Interviewer: How does a binder grip a site crowded with positive charge, with an aromatic ring among the arginines? The target is the tunicamycin resistance protein from Exiguobacterium: MIIWINGTFGVGKTTAAKGLQNRIPESVIFDPESVGQLLREQFPSTRMYGDFQDEPLWRELTRVLLERSDQSGERTMIVPMTVTNPIYFDEIIGELRRRGHLVHHVSLMASTTTVKRRLLRRFERPDSWGGRQAEARIQALTNPLFNQHIETDQLTKQGVVDAIALSCDLHVAPPCRKRIFS

The starting minibinder has 93 residues: SFLEGLRALAAAIQEEPLMRAIVVGSAEAFEAAQEAGDTERMRRVERKYERGKRAVREHADDDEEALEYSRAFAEFLRRNLGIDVDETARRLQ

A model of the two together, with the target as the first chain:
């Protein structure tokens, strides 16, 4: 199965993916940004658009690689990536679902107040270009298309992992204690 | 301007002493270079600050990492510009 972790700026998608991987045996983190880097290095035309998600080849390769990695059904693929364009979402997540793959999608949501605070902690004013883009992503992710929404403002890192697991109806191991006899 | 941007950011950062000290220390270093007529140091302060800021923005996944990378940013400024962020933080308390 595939677990797609979408989310707002600075919400900790990669941290959540690592936490979830530590609790799901035989899981792998798939990083679509690595596909983007390959395309920028080997296909110079992709740099003309700035955002690698705008490149149709990135969307196709990401889908194909995920499809092939999930083909055995013995492995959980964990995909931490922000996608806010409904067309791109359908071309990847939608197409994987149409091809018979189980794709659990979650959006890790933070309030506008929290996102503004996180921008300041990265030396970015909320009224900058980067700040306006982060706010636009909050609004885009509120669309029901990007269900299931997980409100994270009051959650710990472990609480976020637990909420993702619950949303995906997963049977995950509890946080590991040191074993005396293993 | 660069200096005006740093002053506005320092005013907005109220609860993060280390981060505020990075911004204030960089602004003071730039202003001192400007008062000395040292155009080369002005450019170097701006370039090094922007490099460190970019590293935090690009690598910090959450608030805990933002703090960790900000400590690395403070050390980077000390090594490359002689800016003592820790002294600045103590002065601002």

Designer: It has to offset the cost of stripping water from charged groups. All structures here are computed rather than measured, so every effect on binding is a prediction.

Interviewer: Do histidine in place of the binder's Lys53 and isoleucine in place of Phe73 help or harm?

Designer: They harm predicted binding. On helix 3, His53 still touches target Phe123 but loses lysine's hydrogen bond to that residue's backbone and its salt bridge to target Glu124. On helix 4, the smaller Ile73 loses contact with Phe123. Either change could be responsible.

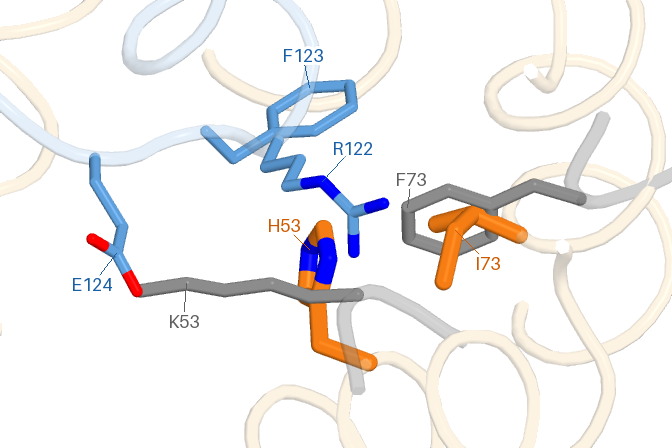
Histidine in place of Lys53 and isoleucine in place of Phe73, old side chains gray and new orange, with target Arg122, Phe123 and Glu124 blue. Here and below, any dashes link polar atoms that lie close in one sampled model; the description keeps to bonds found in a majority of the models.

Interviewer: Do lysine in place of Glu16 and glutamate in place of Ala60 weaken or strengthen the association?

Designer: They weaken it in the model, and the binder shifts. Both sit in loops. Lys16 loses glutamate's salt bridge to target Arg121, plausibly through charge repulsion. Glu60 lies against target Arg118 and Arg122, and its backbone hydrogen bond moves from Arg122 to Arg121.

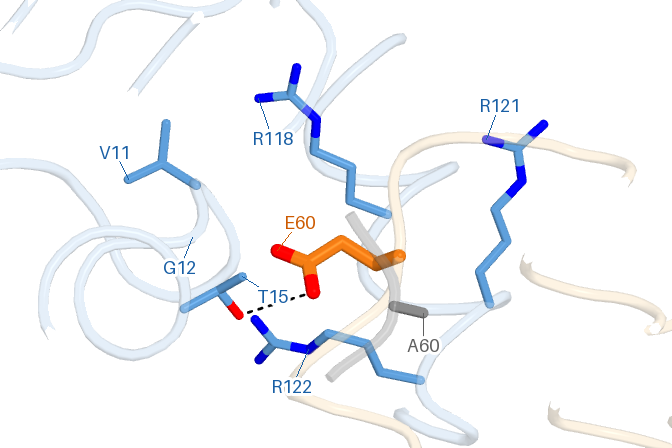
Glutamate in place of Ala60 near target Arg118, Arg121 and Arg122, with the old binder overlaid on the new pose.

Interviewer: Glutamine in place of Tyr49, arginine in place of Lys53 and isoleucine in place of Phe73 would impair recognition. True?

Designer: True, predicted recognition is severely impaired. The original Lys53 and Phe73 rest against target Phe123, which Tyr49 on helix 3 only grazes. The ring's surroundings may be disrupted, but no reliable arrangement emerges to show how.

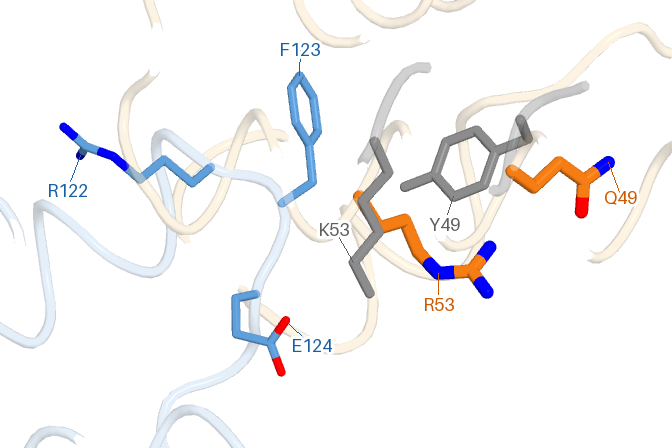
Arginine in place of Lys53 and glutamine in place of Tyr49, overlaid on the earlier pose near target Phe123 and Glu124.

Interviewer: Should I expect arginine in place of Glu16, leucine in place of Lys53 and lysine in place of Arg57 to leave binding intact?

Designer: Expect it to be far worse. The original residues form salt bridges, Glu16 with target Arg121 and the helix 3 pair with target Glu124. Poorer charge matching is a plausible cause, though the mutant's placement is too uncertain to tell.

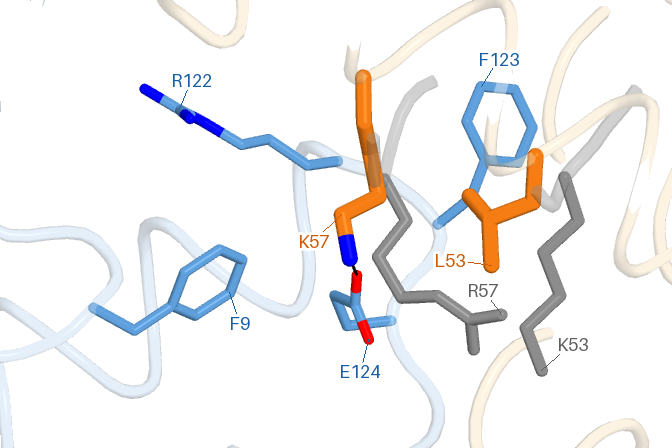
Leucine in place of Lys53 and lysine in place of Arg57, with target Arg122, Phe123 and Glu124.

Interviewer: Would you keep or drop tryptophan in place of Lys53 with glutamine in place of Ala66?

Designer: Drop it; predicted binding suffers badly. Ala66 on helix 4 sits against target Arg122, and Lys53 against neighboring Phe123. Larger side chains might crowd that stretch, but the model offers no trustworthy complex to inspect.

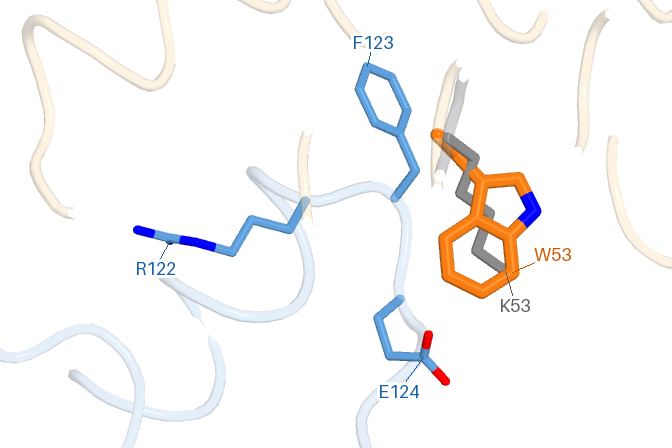
Tryptophan in place of Lys53, overlaid on the earlier pose near target Arg122, Phe123 and Glu124.

Interviewer: How do valine in place of Lys53 and glutamine in place of His59 alter the interaction?

Designer: They leave the predicted interaction about the same, so the start remains the running best. Val53 touches target Phe123 without lysine's polar bonds, while binder Arg57 gains hydrogen bonds to the backbone of target Arg122 and Phe123, perhaps compensating. Position 59, on helix 3, makes no lasting contact either way. Lysine itself appears dispensable at 53.

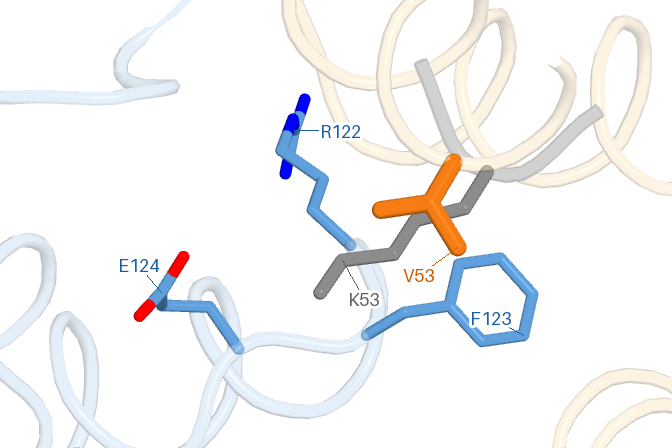
Valine in place of Lys53, with target Arg122, Phe123 and Glu124.

Interviewer: Tell me plainly whether aspartate in place of Leu9 and alanine in place of Asp61 help or harm.

Designer: They greatly harm predicted binding, leaving the new contacts uncertain. Leu9 on helix 1 lies against target Phe123 and Arg125. The binder's loop residue Asp61 hydrogen-bonds to the backbone of target Thr14 and Thr15, where amide groups can cradle a carboxylate. Alanine lacks that group, and aspartate is a poor partner for a nonpolar ring, so both may contribute.

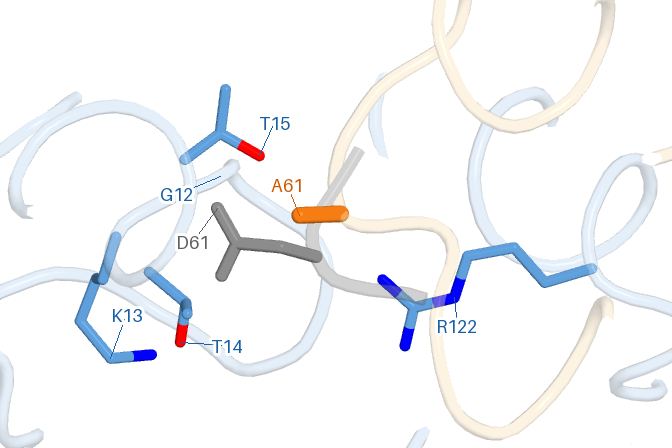
Alanine in place of Asp61, with target Gly12, Lys13, Thr14 and Thr15.

Interviewer: Is the association weaker or stronger with glutamate in place of Leu9, aspartate in place of Glu16 and leucine in place of Arg57?

Designer: Much weaker, by prediction, with no dependable fit. I infer several possible costs: charge beside target Phe123, a shorter reach toward target Arg121, and removal of Arg57's salt bridge to target Glu124.

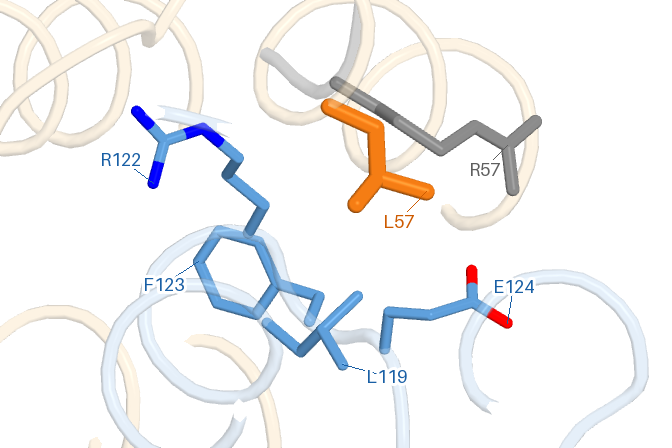
Leucine in place of Arg57, overlaid on the earlier pose near target Arg122, Phe123 and Glu124.

Interviewer: Arginine in place of Met19 and methionine in place of Ala66 would impair recognition. True?

Designer: True, according to the model. On helix 2, Arg19 retains methionine's contacts with target Arg121 and Phe123, while Met66 meets Arg121 instead of Arg122. The binder shifts, and its Glu16 loses the salt bridge to Arg121. Added charge or bulk could explain this.

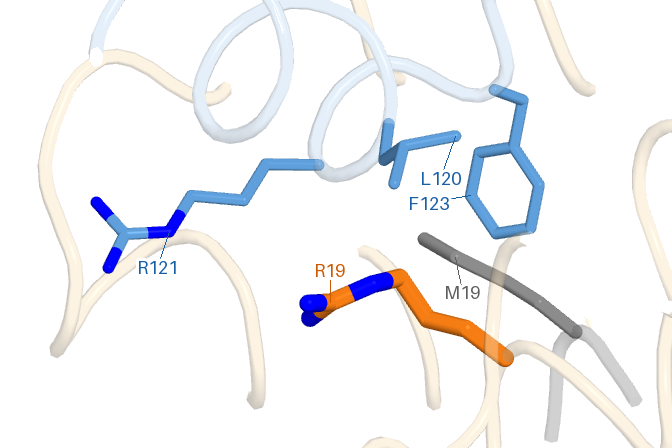
Arginine in place of Met19, with target Leu120, Arg121 and Phe123.

Interviewer: Do glutamate in place of Leu9, leucine in place of Met19 and glutamine in place of Asp63 leave binding intact or change it?

Designer: They change predicted binding much for the worse. Asp63 on helix 4 pairs with target Arg117, Arg118, Arg121 and Arg122, and neutral glutamine cannot form salt bridges. But the other changes both border target Phe123, and without a credible complex the cause stays open.

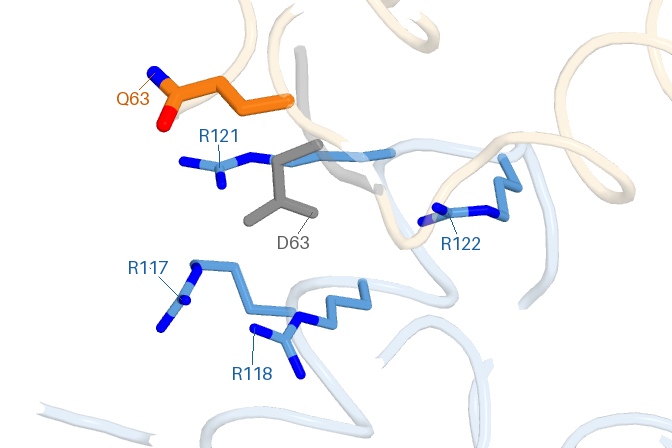
Glutamine in place of Asp63, overlaid on the earlier pose near target Arg117, Arg118, Arg121 and Arg122.

Interviewer: Keep or drop the mutant with threonine in place of Asp61 and valine in place of Ser70?

Designer: Drop it; modeled binding suffers. Thr61 gives up aspartate's hold on target Gly12, Thr14 and Thr15, touching target Lys157 as the binder moves. Val70 on helix 4 meets target Phe123 as serine does, so the lost carboxylate seems the likelier cause.

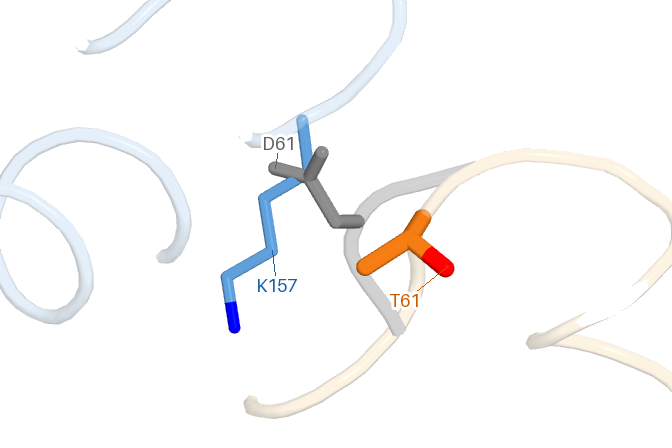
Threonine in place of Asp61 near target Lys157, with the old binder overlaid on the new pose.

Interviewer: What happens to the interaction with glutamine in place of His59 and glutamate in place of both Asp61 and Asp63?

Designer: The predicted interaction is diminished, and the binder shifts. Glu61 leaves the target's Gly12 region for Lys157, which binder Gln59 now brushes. Glu63 keeps a salt bridge only to target Arg117. Both acids retain their charge, suggesting that length matters too.

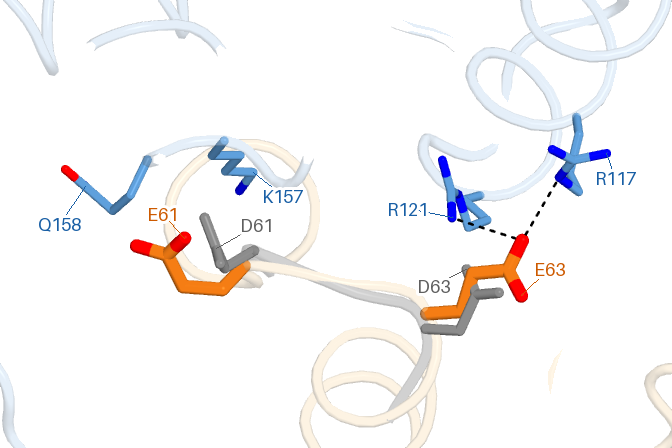
Glutamate in place of Asp61 and Asp63 near target Arg117, Arg121 and Lys157, with the old binder overlaid on the new pose.

Interviewer: Do methionine in place of Leu9 and glutamine in place of Met19 help or harm?

Designer: They help predicted binding, and this mutant becomes the running best. Met9 adds target Glu124 to leucine's contacts. Gln19 still lies against target Arg121 and Phe123, and its amide adds a hydrogen bond to Arg121's backbone. These gains may outweigh binder Lys53 losing its polar bonds.

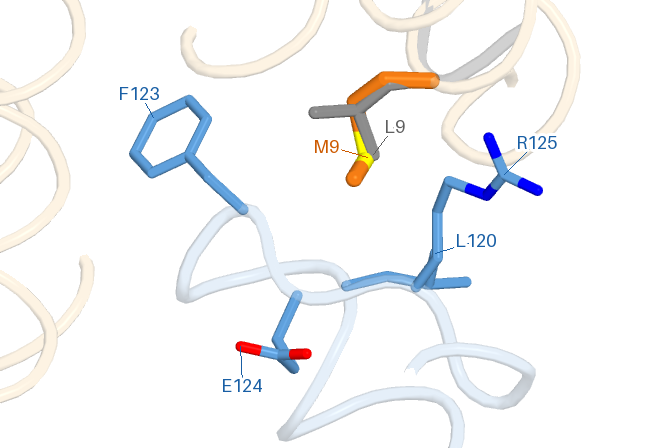
Methionine in place of Leu9, with target Leu120, Phe123, Glu124 and Arg125.

Interviewer: From there, do leucine in place of Met9, serine in place of Ala11 and arginine in place of Glu75 weaken or strengthen the association?

Designer: Neither, in the model, so the running best stays. Leu9 loses contact with target Glu124, while binder Lys53 regains its polar bonds. Positions 11 and 75, on helices 1 and 4, have no persistent target contact before or after. This hints that Gln19 matters more than Met9.

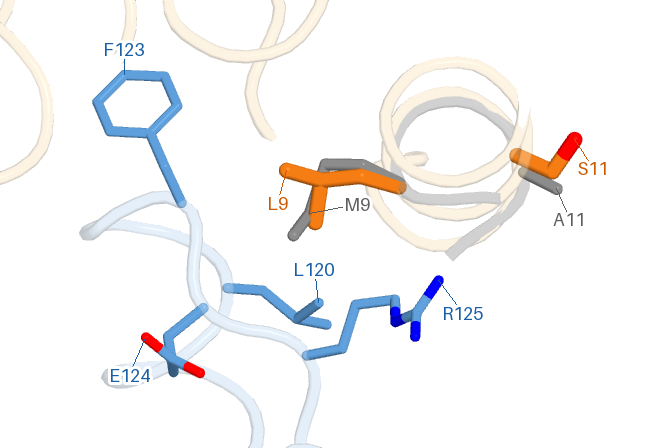
Leucine in place of Met9 and serine in place of Ala11, with target Phe123, Glu124 and Arg125.

Interviewer: Glutamate in place of Ala8, with leucine in place of both Met9 and Ala12, would impair recognition. True?

Designer: Not true; predicted recognition improves, and these helix 1 changes carry forward. Glu8 turns alanine's simple contact with target Arg125 into a salt bridge. Leu12 rests against that arginine, whereas Ala12 only skims target Leu120. Leu9 keeps just target Phe123. Pairing Arg125's charge while covering its side chain may explain the gain, though no change is isolated.

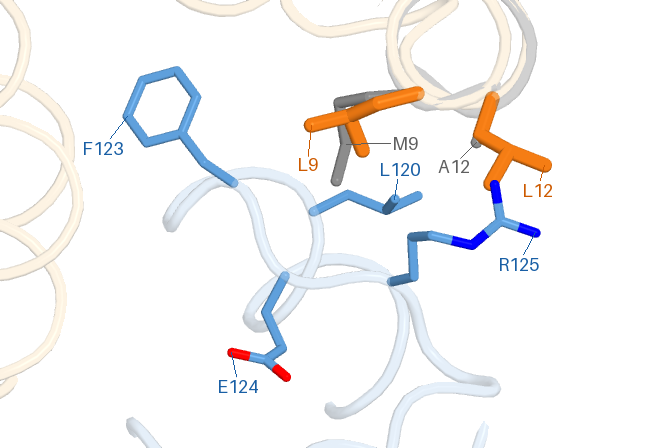
Leucine in place of Met9 and Ala12, with target Leu120, Phe123, Glu124 and Arg125.

Interviewer: Which design is best overall?

Designer: That mutant, predicted to bind far better than the start, with a confidently modeled interface. It differs from the start by Glu8, Leu12 and Gln19: SFLEGLRELAALIQEEPLQRAIVVGSAEAFEAAQEAGDTERMRRVERKYERGKRAVREHADDDEEALEYSRAFAEFLRRNLGIDVDETARRLQ

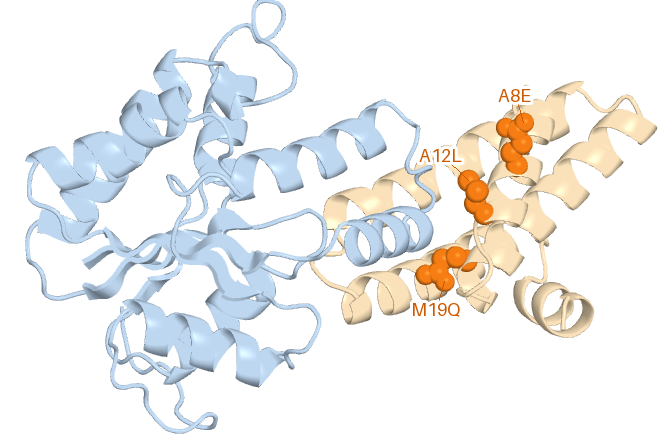
The whole final complex, target pale blue and binder pale orange, with side chains that differ from the start as orange spheres.

Interviewer: What does this target want from a binder?

Designer: The predictions favor short acids at binder positions 61 and 63, facing the target's Gly12 to Thr15 backbone and its arginine cluster respectively. Further acids pair with target charges: Glu8 with Arg125, Glu16 with Arg121, and Asp62 and Glu64 with Lys157. Binder Arg57 answers target Glu124.

They also favor a nonpolar pocket for target Phe123, built from binder Leu9, Ile22, Val23, Val56 and Phe73, with Leu12 covering target Arg125 and Gln19 bonding to target Arg121's backbone. Position 53 accommodates lysine or valine.

Because changes come in groups, the warnings are tentative: avoid acids at 9, positive charge at 16 or 19, bulk at 66, a smaller residue at 73, and lengthening or neutralizing the aspartates at 61 and 63.